Nanobody Mutations Against PilW: Questions and Results

Target, the type IV pilus biogenesis/stability protein PilW from Flavobacterium: MKTNLILTLILFCTLFLNSSYSQGSSRKTDYETSYNYALKLLINGDYDNSLVQINKSLKLNPTNADSYYVKGNIYEGKMDYQNALFNYKKAIQLNSNHIDATMKAAIIYGKMNDKPNACLYFKKACNLGNDDACTGYKRFCN
Starting design, a nanobody, numbered like the target from the first residue shown: QVQLVETGGGLVQPGGSLRLSCTASGFFVSSSIMTWYRQAPGKQRELVAVIISSSGRTNYTDSVRGRFTISRDNTKNMVYLQMNSLKPEDTAVYYCNVVFSDSWGQGTQVTVSS

In silico complex, binder last:
Amino acid sequence: MKTNLILTLILFCTLFLNSSYSQGSSRKTDYETSYNYALKLLINGDYDNSLVQINKSLKLNPTNADSYYVKGNIYEGKMDYQNALFNYKKAIQLNSNHIDATMKAAIIYGKMNDKPNACLYFKKACNLGNDDACTGYKRFCN
Amino acid sequence: QVQLVETGGGLVQPGGSLRLSCTASGFFVSSSIMTWYRQAPGKQRELVAVIISSSGRTNYTDSVRGRFTISRDNTKNMVYLQMNSLKPEDTAVYYCNVVFSDSWGQGTQVTVSS
């Protein structure tokens, strides 16, 4: 009984350590793998499967601003502007210097006929250094 | 309306270089995920390179990695594909595009032959 307990404990510890290491390594690998698959699917116009993959990536790394930017692009491709905007703003929240997400938010607000917010985000993207946003602000907001 | 015009193709010998240009209109390159594709005779169009505007992050199909470079010039609303160490299997019509677009330009022919 004592020999079986010691062997059982050693085996359990080995399985636990390997499981934790494998799970941690798999989680990091799945994050980047799922992100890259989501991008490939987005580029090919497979928005539903792209959304599945980017959500899998975000489950493993929920604070990656670029992942929310990609998710915003997926919803934009589906013409779901409210969800596109939500995800672009999440990317901005996670990285306030995310120029491209800021410019996208401005464009989406414009498509939604929300001129006050479109102008706010055009000015913000312009101040971050997007010259196209500066042009958009001057023409759309004045 | 999305419009894409590819230029810079031509006939080159193996080991040579070409720089393809893509002039975009109807959208801002500076806020877009831009792509290059190629289509060899009798083959399906395949993704060659992508540039993600938010990070400057690029990716390439394995057969061109290390030889081709995608880049952009936001002030000119243009995307480029620098192709080095060209091989006969790179012979194709090359197209740029942007995600969400079903509009394609005429493409530009690249022919690599001795």

Every pose and every change in binding described here is a computed prediction; none of it has been measured.

1. What happens when the starting design takes S31K/R57L/F100V? In the first antigen-binding loop (CDR1), S31 rests on the target's M103, and its backbone hydrogen-bonds to K104. R57, in CDR2, lies against the target's Y35. F100, in CDR3, fills a patch formed by the target's L42, Y47, N73, E76 and G77. Result: Computed binding goes down sharply, and the starting design remains the working design. The model no longer settles on a pose, so no new contacts can be read. Valine is much smaller than phenylalanine and probably covers less of the patch under F100, but with three mutations together the blame cannot be assigned.

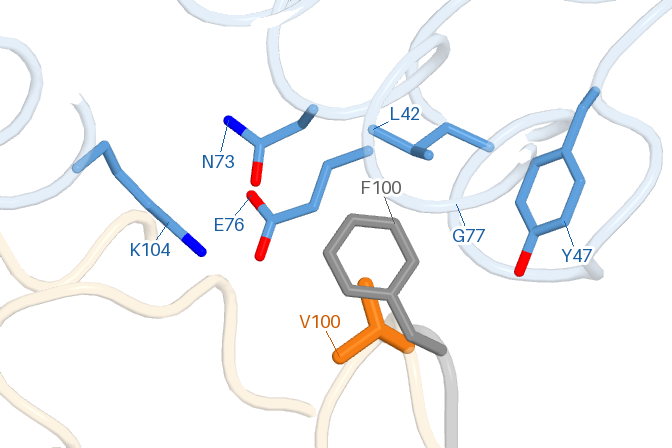
Close-up of F100V laid onto the earlier design's pose, with the old side chain in gray, the new one in orange and target residues in blue, among them L42, Y47, N73, E76 and G77. The close-ups each come from a single predicted structure, whose polar contacts are dashed; the text goes by what most predictions agree on, which may be fewer bonds.

2. How does the working design respond to S32K/V99L/F100H? S32 in CDR1 only brushes the target's Y69, and V99 in CDR3 lightly touches L42 and I43. F100 is packed against L42, Y47, N73, E76 and G77. Result: The mutant is predicted to destabilize the complex severely, and the working design stays as it is. Again no reliable pose emerges. Histidine is more polar than phenylalanine, which may suit this largely nonpolar contact poorly, though the trial does not separate F100H from its two companions.

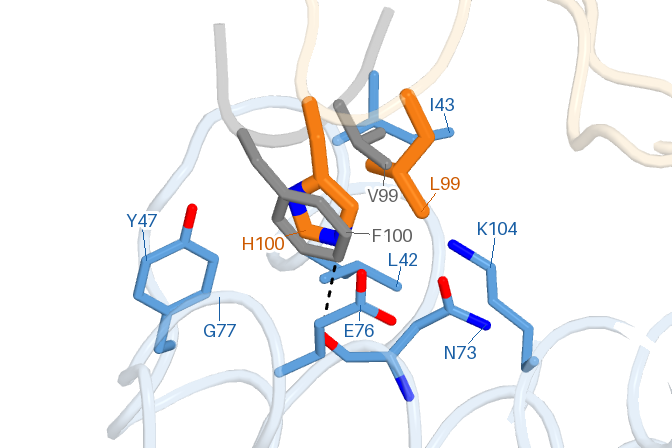
Close-up of F100H and V99L, with target residues including L42, I43, Y47, N73 and E76.

3. What do S31T/I52L/V99L do together? S31 touches the target's M103 and makes a backbone hydrogen bond to K104. I52, in CDR2, packs against L39, while V99 makes only light contact with L42 and I43. Result: The predicted effect is positive, and all three mutations enter the working design. T31 now packs on M103 and I107 but loses the backbone bond to K104. L52 reaches Y69 as well as L39, and L99 sits firmly on L42, I43 and N73. Elsewhere, the binder's F28 lets go of M103. Leucine is larger than valine, which may explain the fuller contact at 99; the gain itself belongs to the trio.

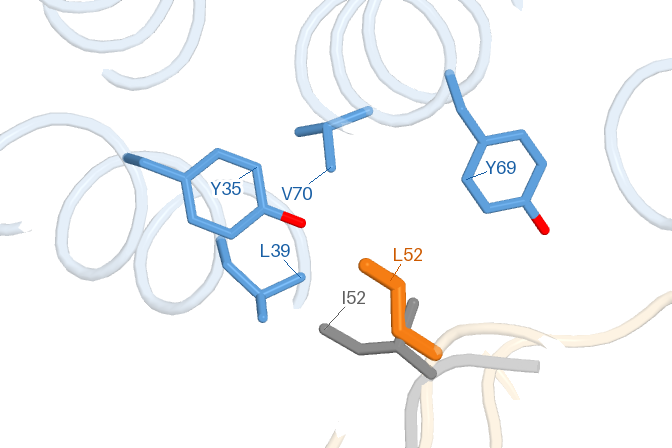
Close-up of I52L, with the target's Y35, L39, Y69 and V70.

4. Does S32G/R57K help or hurt? S32 has no lasting contact with the target in the working design, and R57 packs on the target's Y35. Result: Computed binding goes up, and both mutations are carried forward. The whole pose shifts. G32 comes close to the target's Y69 and D100, and K57 lies loosely among Y31, Y35, N64 and D66. The binder's F27 now packs on R139, and F28 moves from D132 to F122 and F140, while S30 loses its hydrogen bond to D132 and T31 its contact with M103. Glycine's small size may let CDR1 settle differently, but neither mutation can be credited alone.

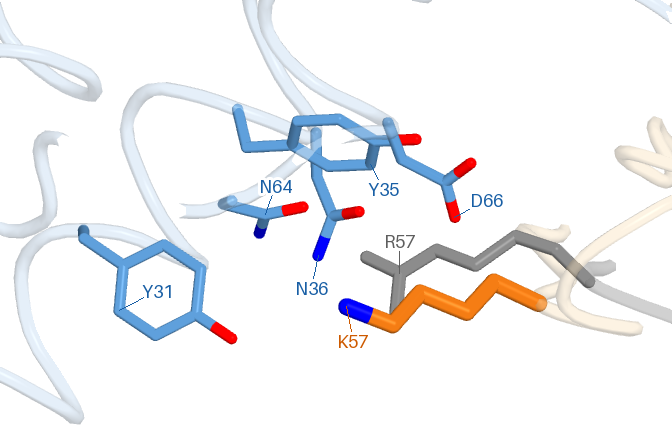
Close-up of R57K, with the target's Y31, Y35, N36, N64 and D66.

5. What follows from M34R, a single mutation in CDR1 at a residue that makes no lasting contact with the target? Result: The mutant is predicted to stabilize the complex, so R34 joins the working design. R34 does not touch the target either. The changes are in its neighbors: F28 gains M103 and I107 but gives up F140, and the backbone of V29 bonds to D132. S30 loses its packing on K104, and the framework residue N77 its hydrogen bond to D132. These mixed changes do not explain the gain, so its cause stays open.

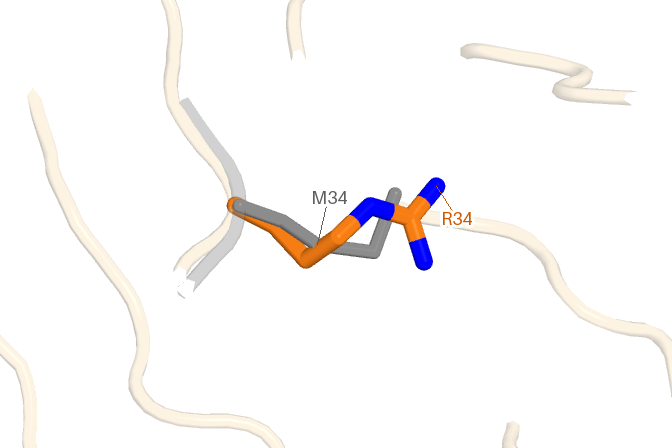
Close-up of M34R, where no target residue is close enough to be drawn.

6. How much does the side chain of S54 matter, if S54G removes it? In CDR2, that side chain hydrogen-bonds to the backbone of the target's I99 and D100 and packs on D100, and the residue's own backbone also bonds to D100. Result: The predicted effect is neutral, and the working design is kept. G54 holds on to the backbone bond to D100. Nearby, K57 forms a salt bridge with the target's D66, while G32 loses a backbone bond to D100. The surviving bond and the new salt bridge may offset what the serine side chain gave.

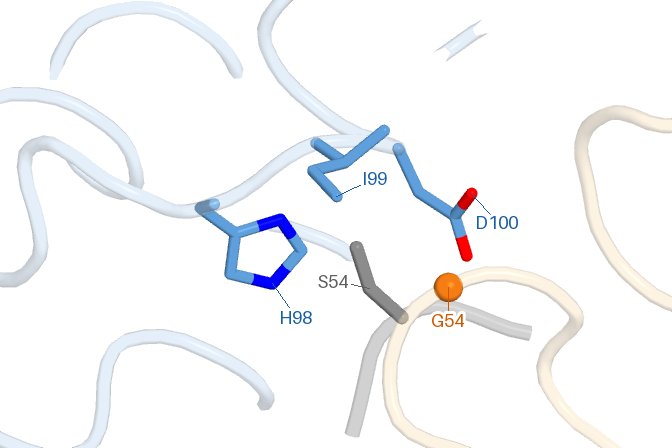
Close-up of S54G, with the target's H98, I99 and D100.

7. What is the outcome of S54R/S55Y/F100Y? S54 bonds to the target's I99 and D100 as before, S55 hydrogen-bonds to D66, and F100 packs on Y47, N73, E76 and G77. Result: The predicted effect is negative, and none of the three is adopted. Y100 keeps all the packing of F100 and adds side-chain hydrogen bonds to the backbone of N73 and G77. R54, however, only grazes I99, D100 and G129, and Y55 has no lasting contact. The contacts suggest that the cost lies in CDR2 rather than at position 100, although the trial cannot prove it.

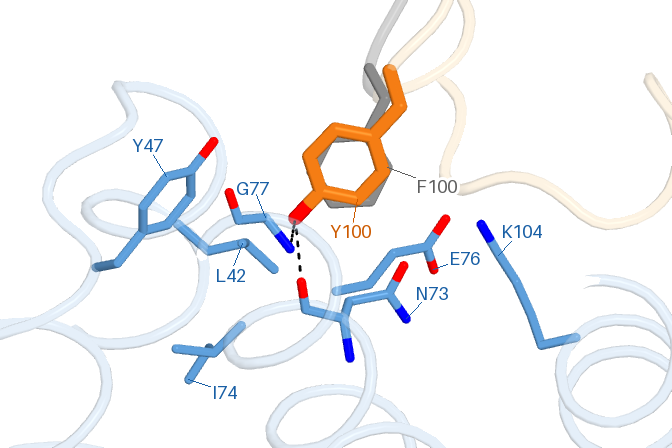
Close-up of F100Y, with target residues including Y47, N73, E76 and G77.

8. Can position 32 take a larger residue, as in G32H? G32 has no side chain to offer, but its backbone hydrogen-bonds to the target's D100. Result: Computed binding goes down, and glycine stays. H32 makes only slight contact with Y69 and K104, and the bond to D100 is gone. The neighboring I33 loses its packing on L39 and I43, and S54 its bond to the backbone of I99; a new backbone bond from T31 to Y69 does not make up for this. Histidine's bulk probably disturbs the loop around it.

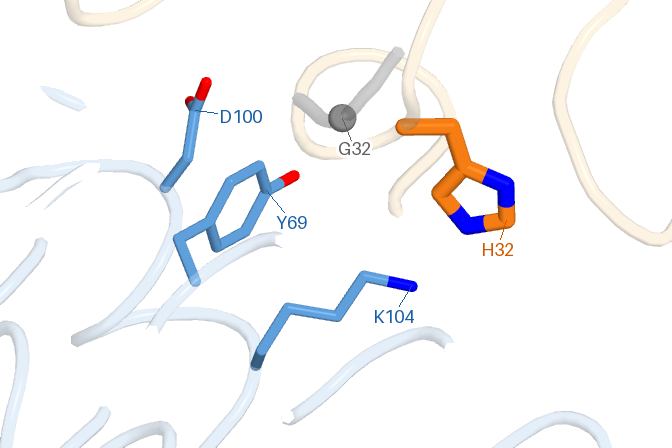
Close-up of G32H, with the target's Y69, D100 and K104.

9. What if L99 becomes acidic, through L99D? L99 packs on the target's L42, I43 and N73, with the positively charged K104 nearby. Result: The mutant is predicted to destabilize the complex by a large margin, and L99 is retained. D99 does form a salt bridge with K104, but all of the leucine's packing disappears. F100 also shifts, gaining L42 and losing Y47. One salt bridge apparently cannot pay for putting a charge where a nonpolar side chain was in contact.

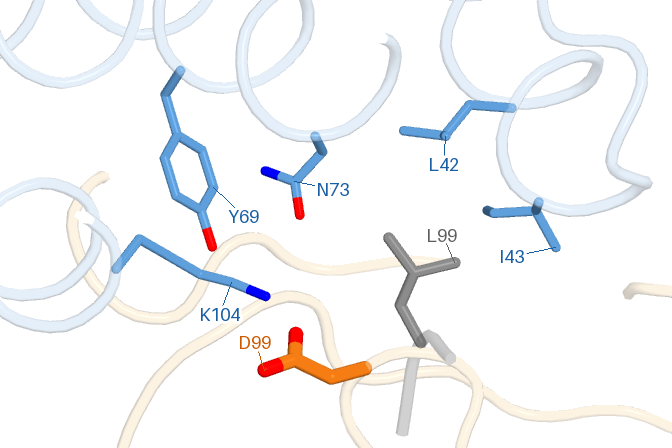
Close-up of L99D, with the target's L42, I43, Y69, N73 and K104.

10. Is a large aromatic residue useful at position 52, as in L52W? L52 packs on the target's L39, D66 and Y69. Result: Computed binding is essentially unchanged, and the working design keeps leucine. W52 packs on D66, Y69 and D100, giving up L39. The binder's Y37 gains a hydrogen bond to the backbone of I43, and S54 gains contact with I99 and N130. Against that, F27 leaves R139, and V29 and S30 lose backbone bonds to D132. Gains and losses plausibly cancel.

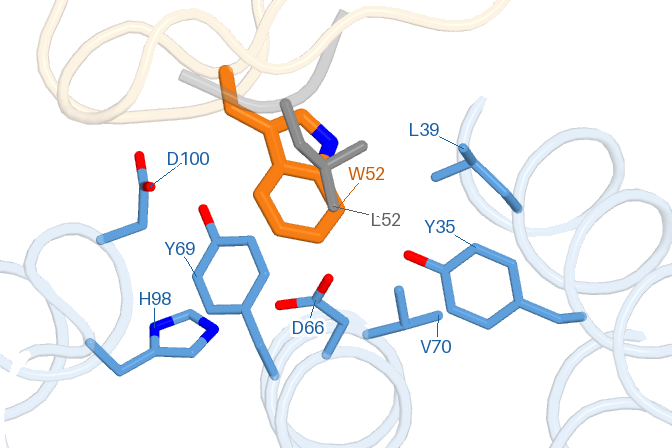
Close-up of L52W, with target residues including L39, D66, Y69 and D100.

11. What does F27Q/G32M do to CDR1? F27 packs on the target's R139 and F140, and the backbone of G32 bonds to D100. Result: The predicted effect is negative, and the working design does not change. Neither Q27 nor M32 has a lasting contact with the target. V29 loses its backbone bond to D132 and I33 its packing on L39 and I43, while T31 gains a backbone bond to Y69 and S54 a hydrogen bond to H98. Glutamine lacks the aromatic ring that met F140, a likely part of the loss, but the share of each mutation is unknown.

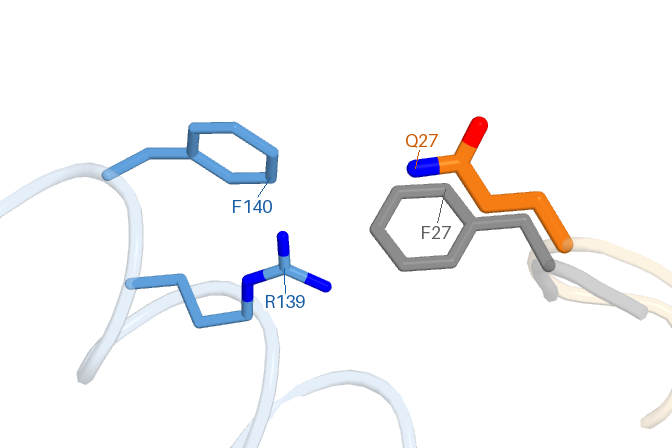
Close-up of F27Q, with the target's R139 and F140.

12. Does I33 tolerate a polar replacement, I33N? The isoleucine, in CDR1, is packed against the target's L39, I43 and Y69. Result: Computed binding drops steeply, and I33 stays. The model finds no pose it can trust, so the fate of N33 is not visible. As the only mutation present, I33N accounts for the fall, probably because a polar amide is a poor match for these nonpolar neighbors.

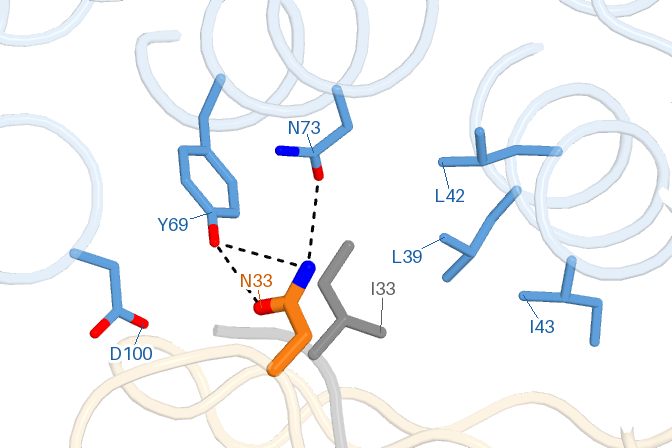
Close-up of I33N, with target residues including L39, L42, I43 and Y69.

13. What does S54Y change? S54 bonds through its side chain to the backbone of the target's I99 and D100, packs on D100, and makes a backbone bond to D100. Result: The mutant is predicted to stabilize the complex, and Y54 enters the working design. Y54 packs across N95, N97, H98, I99 and D100, and its side chain hydrogen-bonds to N95 and to the backbone of N97. The backbone bond to D100 survives. Farther away, F27 trades R139 for G136. Tyrosine's size and aromatic ring likely let it cover much more of this surface than serine can.

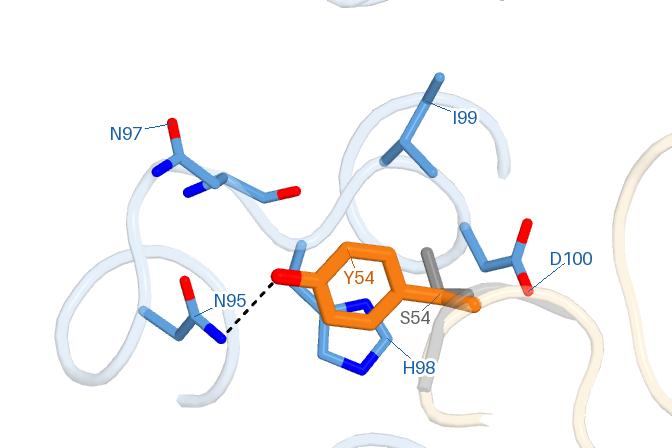
Close-up of S54Y, with the target's N95, N97, H98, I99 and D100.

14. Can a smaller polar residue do the same job, as in Y54N? Y54 covers the target from N95 to D100, with hydrogen bonds to N95, the backbone of N97 and, from its own backbone, D100. Result: Computed binding goes down, and tyrosine is kept. N54 packs only on H98 and D100. It bonds to the backbone of I99 and keeps the backbone bond to D100, and L99 picks up I43. Hydrogen bonding persists, so the lost aromatic surface is the likelier cost.

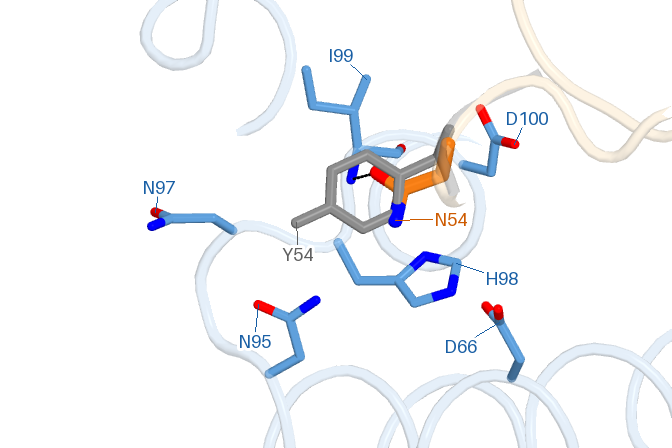
Close-up of Y54N, with target residues including N95, N97, H98, I99 and D100.

15. How does L52W/K57R/L99F fare? L52 packs on the target's L39 and Y69, K57 on Y35, and L99 on L42 and N73. Result: The predicted effect is strongly negative, and all three mutations are dropped. W52 keeps L39 and Y69 and adds D100, R57 forms a salt bridge with D66, and F99 packs on L42 and I43 but not N73. Meanwhile I33 loses L39 and Y69, and Y54 loses its bond to N95. The new contacts look good one by one, so they do not explain the size of the fall. L52W alone was neutral in an earlier working design, which points, without proof, to the other two or to the combination.

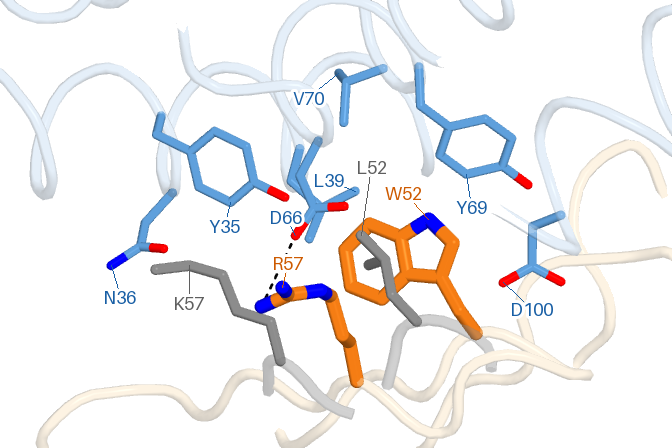
Close-up of L52W and K57R, with target residues including Y35, L39, D66, Y69 and D100.

16. What is the effect of G32N/Y54S/K57R? G32 lies close to the target's Y69 and D100, Y54 spans N95 to D100, and K57 packs on Y35. Result: The mutant is predicted to destabilize the complex, and the working design stands. N32 lightly touches Y69, N73 and K104. S54 is left with D100 alone, and R57 packs on Y35 just as lysine did. I33 loses L39, and F27 loses G136. The shrunken contact at position 54 is a plausible cause, but three mutations are mixed here.

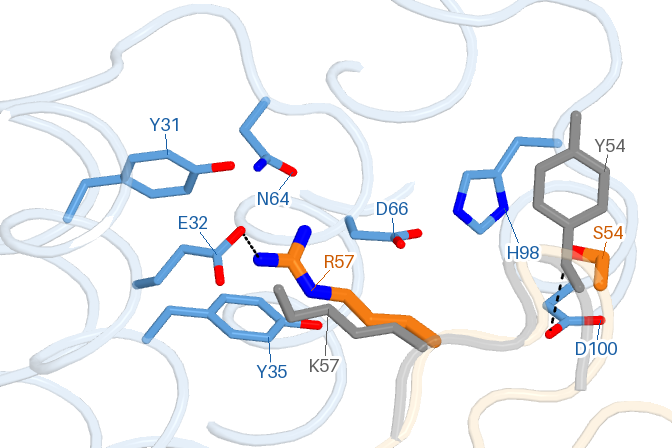
Close-up of Y54S and K57R, with target residues including Y35, D66, H98 and D100.

17. What happens with F28V/L99N? F28, in CDR1, packs on the target's M103, I107 and F122 and makes a backbone bond to D132. L99 packs on L42 and N73. Result: Computed binding goes down by a wide margin, and both original residues remain. V28 keeps only M103, and N99 merely skims Y69 and K104. F100 slides onto L42 and I43, away from Y47 and N73. Both replacements are smaller or more polar than what they replace, so nonpolar contact is probably lost at both sites, in unknown proportion.

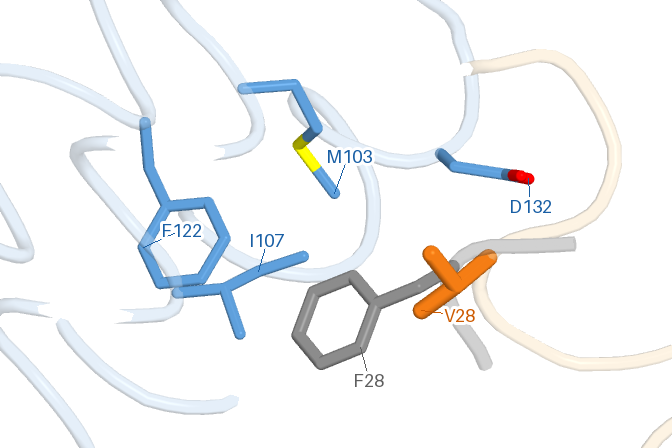
Close-up of F28V, with the target's M103, I107, F122 and D132.

The best design overall is therefore the one that gained Y54, carrying S31T/S32G/M34R/I52L/S54Y/R57K/V99L relative to the start. Its predicted improvement over the starting design is large, and its modelled pose is a confident one.

Best design: QVQLVETGGGLVQPGGSLRLSCTASGFFVSTGIRTWYRQAPGKQRELVAVILSYSGKTNYTDSVRGRFTISRDNTKNMVYLQMNSLKPEDTAVYYCNVLFSDSWGQGTQVTVSS

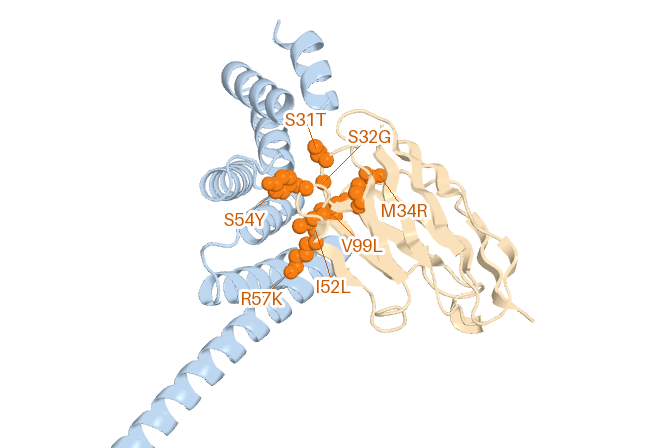
The whole final complex, with the target in pale blue, the binder in pale orange and the side chains that differ from the start as orange spheres.

What does this target want from a binder? The predictions favor nonpolar side chains at the center. I33 and L99 meet the target's L39, L42, I43 and Y69, and N33 or D99 alone is enough for a large predicted loss. N99 and F99 also appear in much weaker mutants, though never alone. Position 52 accepts leucine or, by itself, tryptophan.

At position 100 the predictions favor an aromatic residue against Y47, N73, E76 and G77. Valine and histidine each appear in mutants that lose their pose; tyrosine keeps the contacts, but is untested alone.

At position 54, tyrosine is the best supported choice, reaching N95 through D100. Serine and glycine score alike there, asparagine is worse than tyrosine, and arginine appears only in a weaker combination.

Position 32 favors glycine: histidine alone is worse, and methionine and asparagine occur in weaker mutants. Phenylalanine at 27 and 28 suits the nonpolar surface around M103, I107, F122 and F140, though its replacements were never tested alone. Lysine at 57 sits well near Y35 and D66, but its advantage over arginine is not isolated. R34 helps for reasons the contacts do not show.

Above all, the predictions advise against placing polar or charged groups in the nonpolar center, even when a new salt bridge comes with them, and against trading the broad tyrosine at 54 for a small side chain.